Interviewer: What is the starting design, and how does it sit on its target, a bacterial GlcG-related protein annotated for adenosylcobalamin biosynthesis?

Target: MGIKNIFISFILMSSFAAQAEEFEVLFTSKTLTPEAALMVSKAALDSCRKSGLQVSVAVVDSGGNVQVVIRDKLAGISSPDAAILKAKTSINFRSATTALSEAVNSNSEASGIKQLPGILVLGGGVIIQASGSMVGAVGVAGAPDGKSDEKCALAGVETIQELLEFAD

Starting minibinder: SSNLKPISMKKVAKEVEKIEKSKTVEEGIEKFRKLNERIIRNNKNDPILVLIARVLLRKLPKIKKQIEKDREEAEKELQRVARYLKRYAESQ

Predicted complex (target, then binder):
């Protein structure tokens, strides 16, 4: 009685991910139109006015370039520059400046962020996102505290958020 | 034509109310298209409103295609875009 040897061929099936990383010299990014930036800035300003607050509002594009600055007639003389810096700071750190302030204050090594030129670690800056991409930021300055400034900035974001979804 | 008057925010809100009460989603889409086309044509001195109208107008072909897949979803999407325009008009 002979023993039959059976060779079993293993077919190794390798799944190739269809995803290959493409090399491109240029990339495309989206940012707010000037009209969208105006809409955001007006809604943020109006929100603060309804709360009895006189502020400045700035909207910057996804690269941190200023698109809109508006100062309410009784807002402090430094508030336009502060609003710009808060918006730019939000772009740079891709976060709300309130969250950045908490991180900086809770970590002594992070306190050096306050020393970077063009950075203002005060609440009132928030990013604007569309489909998971940062398309701009809004900064508000002139309320008694950063949370009050942030509330106005968030009202600006809220006015555009559904419109950004509809445009997708 | 350029001879037509700008539509007021109060009238925009009232026209949206009529659209929300349309008997069919097709009727609502047609009324909403005409409203947004009127805004774009007649309200050129309000670039924010024109921007809104252009975005909402571009949404309508997608809603119309949805009718064939899911009529209830198409109705929900029409109501959502219509309510957005109404809320904007009322906040002005």
């Amino acid at each position: 009685m002979g023993i039959k040897n059976i060779f079993i061929s293993f077919i190794l099936m390798s799944s190739f991910a269809a995803q290959a990383e493409e090399f491109e010299v240029l990339f495309t990014s989206k940012t707010l139109t000037p009209e969208a930036a105006l809409m955001v800035s007006k809604a943020a300003l109006d929100s603060c006015r309804k709360s009895g607050l006189q502020v400045s509002v700035a909207v910057v594009d996804s690269g941190g370039n200023v698109q809109v600055v508006i100062r309410d007639k009784l807002a402090g003389i430094s508030s336009p520059d502060a609003a710009i810096l808060k918006a730019k700071t939000s772009i740079n750190f891709r976060s709300a400046t309130t969250a950045l302030s908490e991180a900086v204050n809770s970590n002594s090594e992070a306190s050096g962020i306050k020393q970077l030129p063009g950075i203002l670690v005060l609440g009132g800056g928030v990013i604007i996102q569309a489909s998971g991409s940062m398309v701009g930021a809004v900064g508000v300055a002139g309320a008694p505290d950063g949370k009050s400034d942030e509330k106005c900035a968030l009202a600006g974001v809220e006015t555009i958020q559904e419109l950004l979804e509809f445009a997708d | 034509s350029s001879n037509l008057k700008p539509i007021s925010m109060k009238k925009v809100a009232k026209e949206v109310e009529k659209i929300e009460k349309s008997k069919t989603v097709e009727e609502g889409i047609e009324k909403f298209r005409k409203l947004n086309e009127r805004i774009i044509r007649n309200n050129k001195n309000d670039p924010i409103l024109v921007l809104i109208a252009r975005v909402l107008l571009r949404k309508l072909p997608k809603i119309k295609k949805q009718i064939e897949k899911d009529r209830e979803e198409a109705e929900k999407e029409l109501q959502r875009v219509a309510r957005y325009l109404k809320r904007y008009a009322e906040s002005q």

Designer: The structures here are modeled, so every effect on binding is a prediction, not a measurement. The 92-residue binder lays helices 3 and 4 against a largely helical patch. From helix 3, I48, L51 and I52 cover target E35, A36, L38, M39 and L163. Binder V55, L56, K59, R80, V81 and Y84 surround target F166, while binder R80 and R87 pair with nearby glutamates. This design is our first template, the running best on which each candidate is built.

Interviewer: What happens with the binder substitutions I48L+R80Q+Y88W?

Designer: I48 rests on target L38 and M39, Y88 also meets M39, and R80 touches target F166 while forming salt bridges to E162 and E165. Computed binding goes down sharply. The candidate has no reliable placement on the target. Losing arginine's charge may contribute, but the three effects cannot be separated.

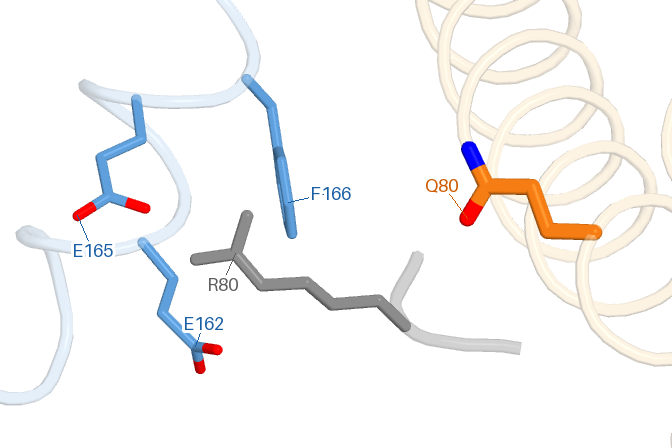
R80Q, overlaid on the template's pose, with the old side chain gray, the new one orange, and target E162, E165 and F166 blue. Throughout, dashed lines are the polar contacts of just the one model drawn; the text counts only contacts that most of the models share.

Interviewer: And Q92Y?

Designer: Q92, at the binder's tail, hydrogen-bonds to target K42. Predicted affinity holds about level, so the template stays. Tyrosine only grazes K42, suggesting that the hydrogen bond matters little.

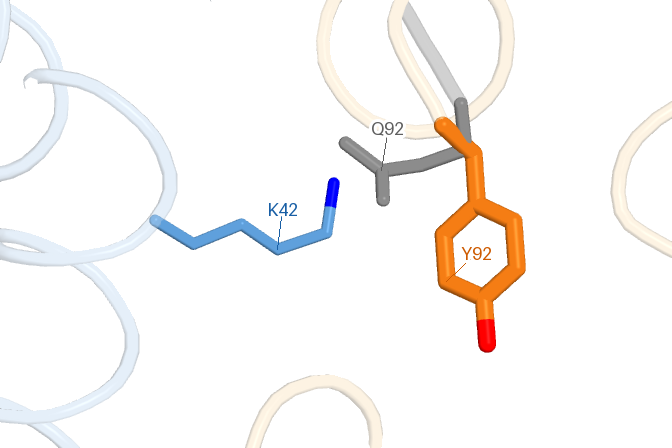
Q92Y beside target K42.

Interviewer: What does R83D do?

Designer: R83, in helix 4, has no lasting target contact. The candidate scores about even with the template and is set aside. Aspartate makes no contact either, and binder R80 loses its bridge to target E162, apparently at little cost.

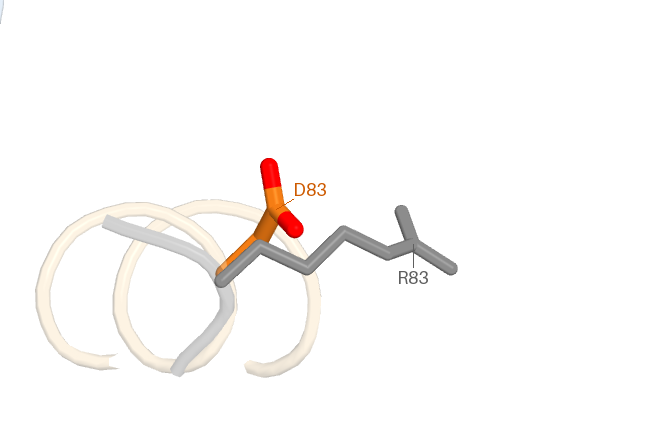
R83D, with no target residue close enough to show.

Interviewer: How about I48M+R80Y+Y84T?

Designer: I48 covers target L38 and M39, and R80 bridges the glutamates. Y84 lies against target E162, L163 and F166 and hydrogen-bonds to the backbone of T159. This is a far poorer predicted binder, with no dependable pose. Removing both a charge and a broad aromatic contact is a plausible cause.

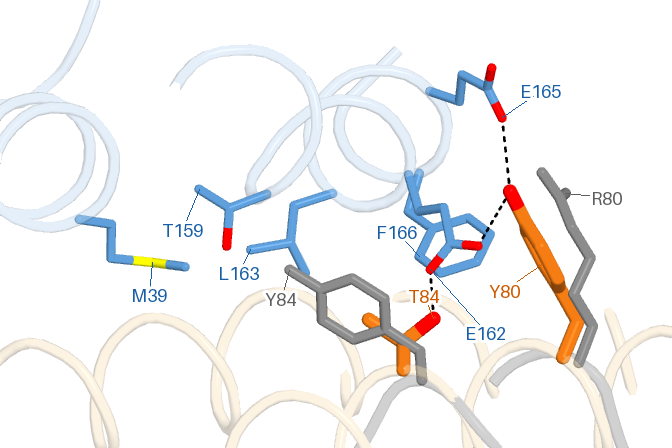
Y84T and R80Y with target T159, E162, L163, E165 and F166.

Interviewer: What about V81M?

Designer: V81, in helix 4, touches target F166. Predicted affinity rises greatly, and this becomes the template. Methionine meets the same residue, so the gain probably comes from fit: a longer, flexible side chain can settle against an aromatic ring more fully than short, branched valine.

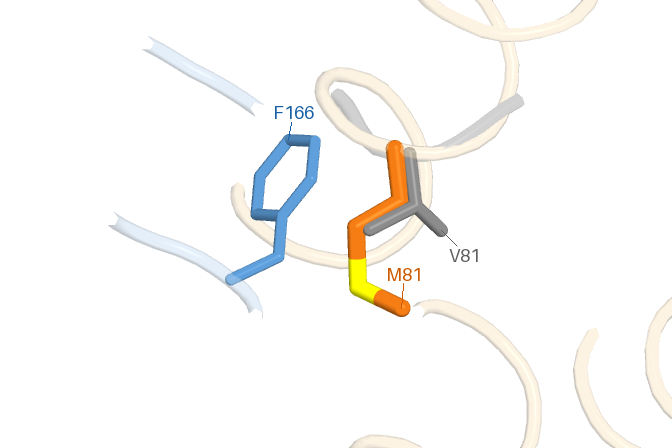
V81M beside target F166.

Interviewer: And R58K?

Designer: R58 sits in helix 3 without engaging the target. Computed binding is essentially unchanged, and arginine stays. Lysine keeps the charge and likewise finds no steady partner.

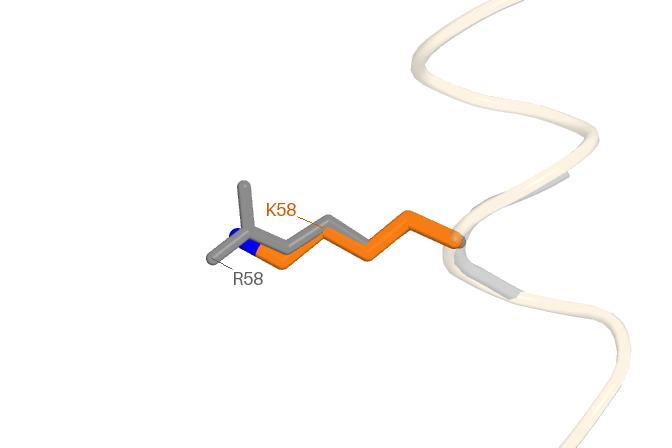
A close view of R58K.

Interviewer: How does E68G+E73A+E77L fare?

Designer: E68 in helix 3 and E73 in helix 4 make no steady contact, while E77 just brushes target F166. The candidate is a better predicted binder, and all three substitutions join M81 in the template. L77 now presses on F166, and binder K59 trades its F166 contact for a hydrogen bond to the backbone of target D168. G68 and A73 remain off the interface. Leucine probably suits the ring better than a carboxylate does, though its effect is not isolated.

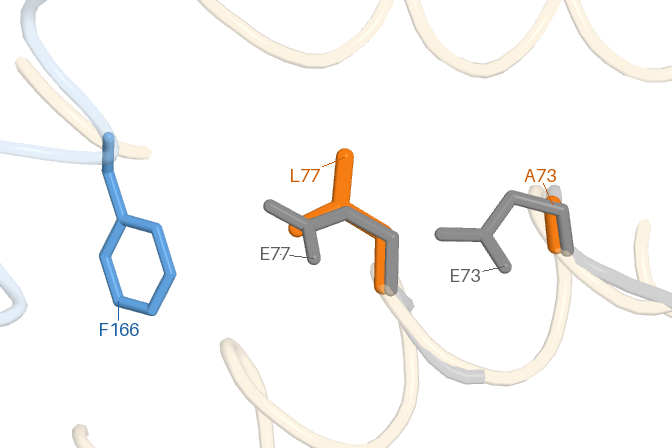
E77L and E73A with target F166.

Interviewer: What comes of E75N?

Designer: E75, in helix 4, has no regular partner on the target. Predicted affinity hardly moves, so the template stands. Asparagine has no partner either, which may explain the indifference.

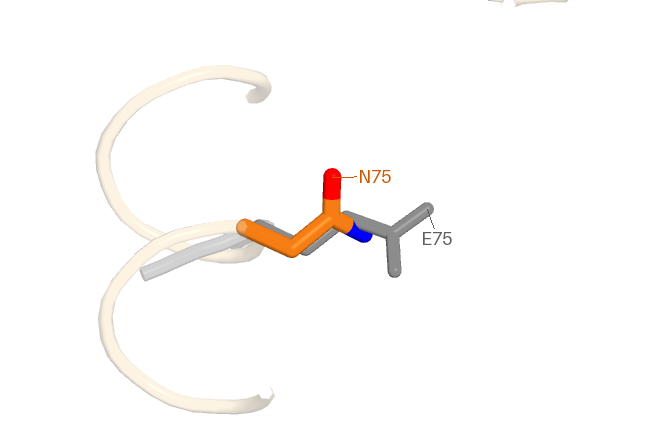
The binder's E75N site.

Interviewer: And K18E+K64A+Q79M?

Designer: These positions, in helices 1, 3 and 4 respectively, lie outside the interface. The candidate is comparable by the score and is not kept. The new side chains also miss the target, so the altered charges seem to matter little.

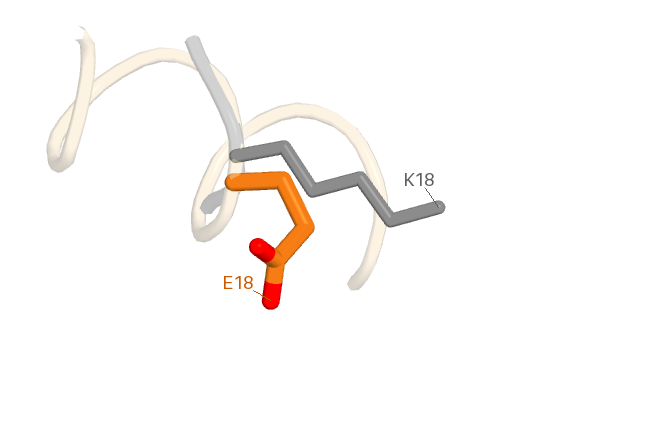
A close view of K18E.

Interviewer: What happens with L77F+R80M+Y84I?

Designer: All three old residues touch target F166, with R80 adding its salt bridges and Y84 its backbone hydrogen bond. Predicted affinity falls steeply, and no trustworthy pose emerges. The replacements are all hydrophobic, which suggests that this patch also needs the proper shape or polar partners.

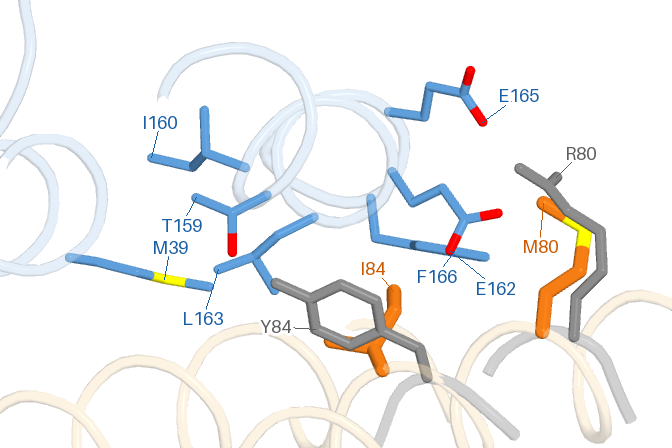
Y84I and R80M with target T159, E162, L163, E165 and F166.

Interviewer: How about K76D?

Designer: K76 neighbors binder L77 but has no stable target contact. Computed binding stays about where it was, and lysine remains. Aspartate is equally unengaged, probably why the charge reversal is tolerated.

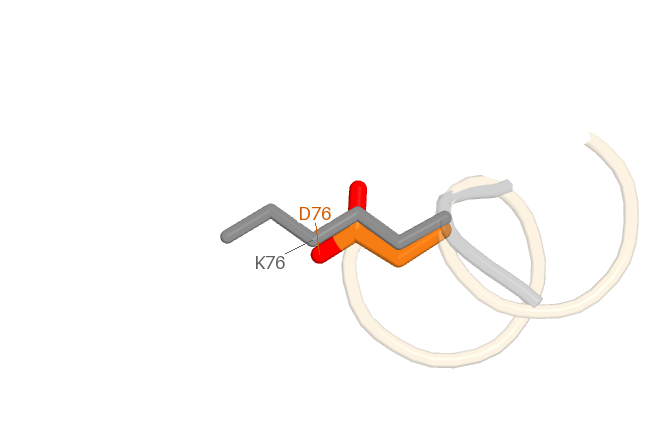
The binder's K76D site.

Interviewer: And E90L?

Designer: E90, near the end of helix 4, is off the interface. The candidate roughly ties with the template and is not adopted. Leucine gains no steady contact, and added hydrophobicity presumably needs something to rest against.

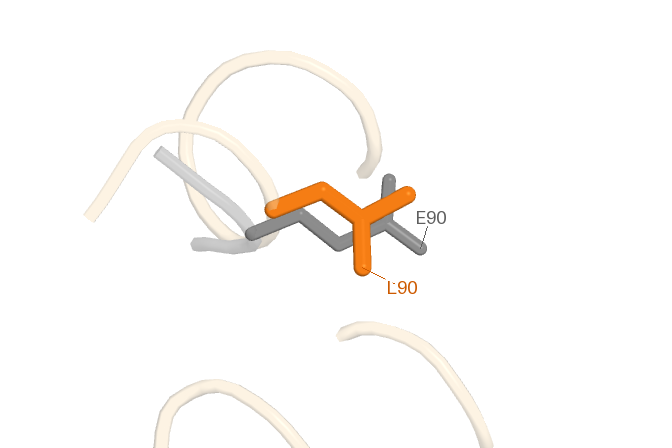
E90L seen up close.

Interviewer: What does L51T+M81R+Y84I do?

Designer: L51 lies on target E35 and A36, M81 on F166, and Y84 on the patch from T159 to F166. The candidate scores far below the template and cannot be placed with confidence. Arginine may bring charge into a nonpolar contact, while the other substitutions shrink interface side chains.

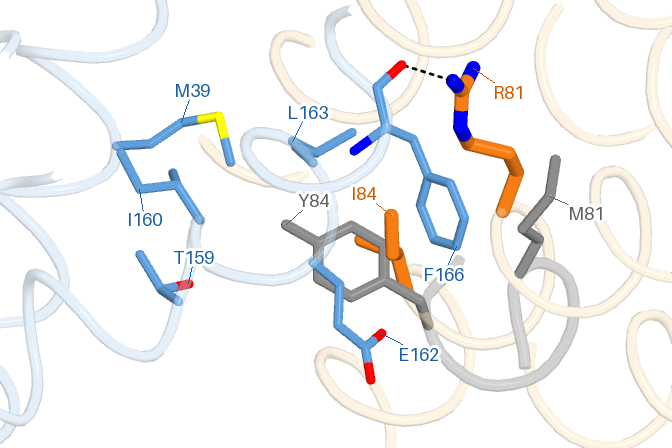
Y84I and M81R with target T159, E162, L163 and F166.

Interviewer: What about L56P+R80L+Y84F?

Designer: L56, R80 and Y84 all meet target F166, and the latter two also make polar contacts. Computed binding goes down a long way. F84 keeps the ring contacts but lacks the hydroxyl for target T159. L80 forms no salt bridges and only skims F166. Binder P56 and L51 now touch target L163, while binder I52 loses L163 and Y88 loses target M39. Proline may distort helix 3, compounding the polar losses.

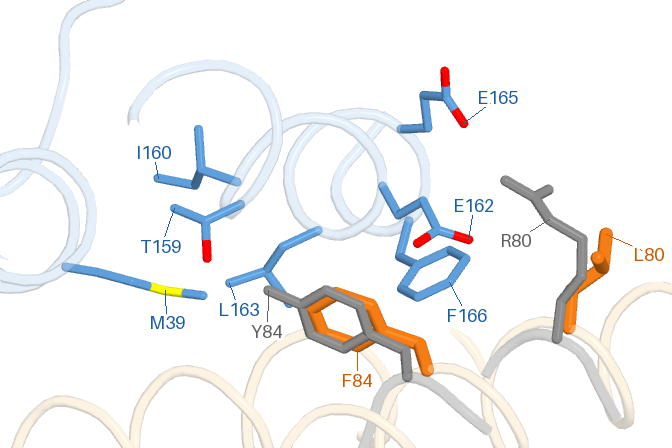
Y84F and R80L with target T159, E162, L163, E165 and F166.

Interviewer: And V55L+Y84R+R87E?

Designer: V55 nestles against target L163, F166 and A167. Y84 lies across target E162, L163 and F166, and R87 forms a salt bridge with E162. The result is markedly inferior by the score, with no convincing pose. Binder E87 could repel target E162, though the lost ring or crowding by leucine could matter too.

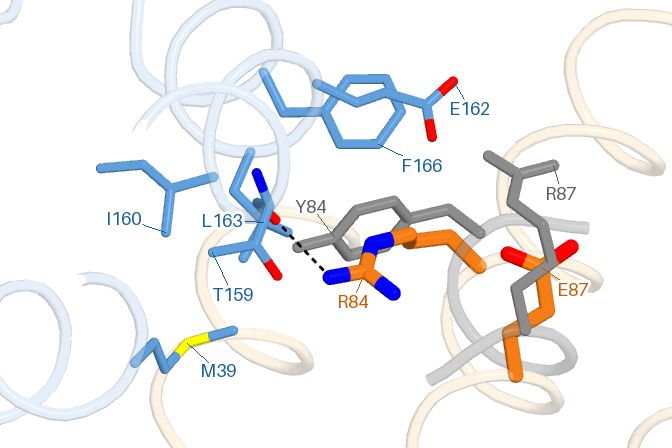
Y84R and R87E with target T159, E162, L163 and F166.

Interviewer: How does S8P fare?

Designer: S8 is in a loop with no steady target contact. Predicted affinity is much the same, and serine stays. Proline adds no contact, and a loop probably accommodates it more easily than a helix would.

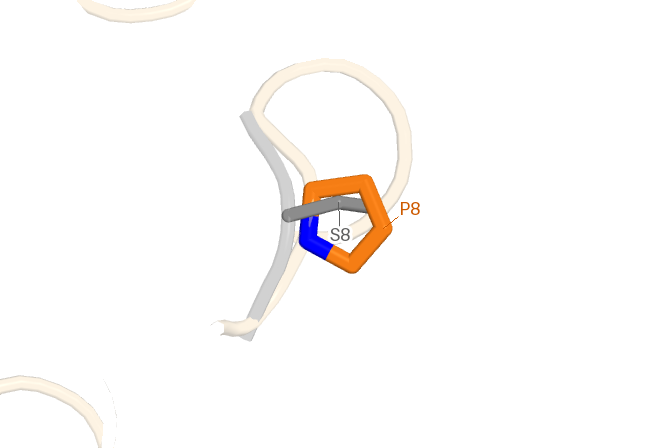
A close view of S8P.

Interviewer: What comes of I48Y+L51K+Y84N?

Designer: I48 and L51 cover target E35, A36, L38 and M39, while Y84 sits along the helix bearing target L163. This is a much poorer predicted binder, and its placement is uncertain. Added bulk, a new charge and a lost ring may disrupt both contact helices at once.

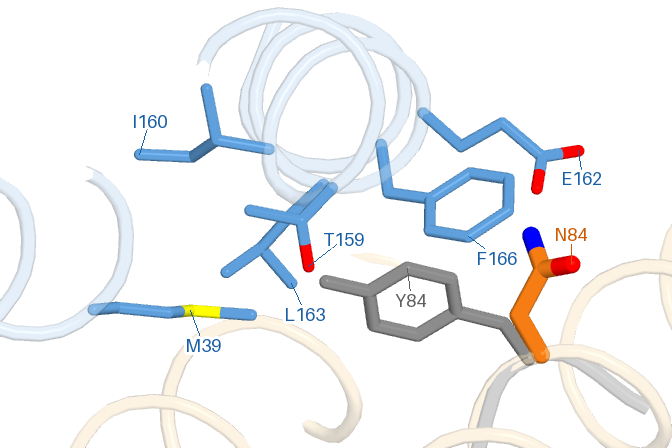
Y84N, overlaid on the template's pose, with target M39, T159, E162, L163 and F166.

Interviewer: And G68E+L77E+M81V?

Designer: G68 is off the interface, while L77 and M81 both rest on target F166. Predicted affinity falls heavily, so the template stands. V81 still meets F166, but E77 scarcely does, and binder K59 returns from target D168 to F166. This is the starting design with only E73A added, suggesting that alanine alone does not account for the gains.

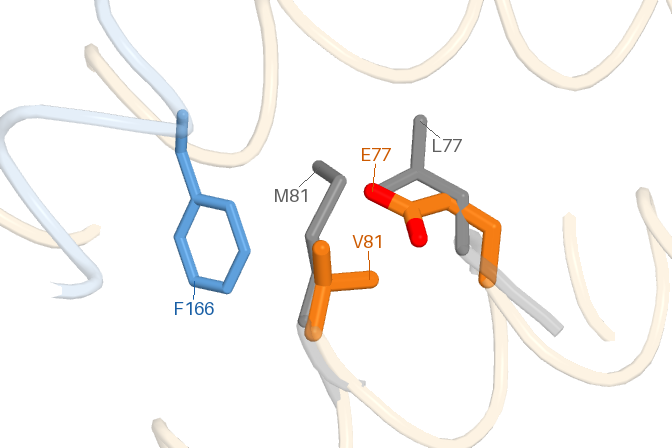
M81V and L77E beside target F166.

Interviewer: Which design comes out best overall?

Designer: The one carrying E68G+E73A+E77L+V81M. It scores far above the start, and its interface is predicted with confidence.

Final design: SSNLKPISMKKVAKEVEKIEKSKTVEEGIEKFRKLNERIIRNNKNDPILVLIARVLLRKLPKIKKQIGKDREAAEKLLQRMARYLKRYAESQ

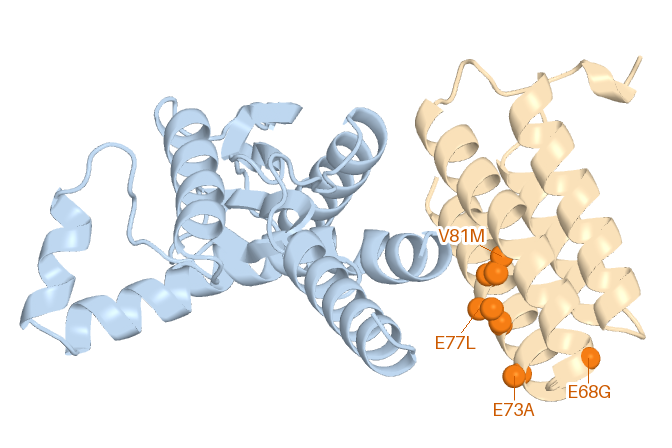
The whole final complex, with the target pale blue, the binder pale orange, and side chains that differ from the start as orange spheres.

Interviewer: So what does this target want from a binder?

Designer: The predictions favor close nonpolar packing around target F166. Methionine at binder position 81 has the clearest support, leucine at 77 probably helps, and V55 and L56 complete the enclosure. Binder I48, L51, I52 and Y88 extend the hydrophobic face across the helix bearing target M39.

They also favor keeping binder Y84, with its ring and hydroxyl, and positive side chains at 80 and 87 facing the target's glutamates. Every candidate replacing Y84 or R80 scores far lower, although always alongside other substitutions.

The changes to avoid are combinations that strip those contacts, put charge into the nonpolar face, or place proline in a contact helix. Substitutions confined to positions off the interface leave computed binding about the same.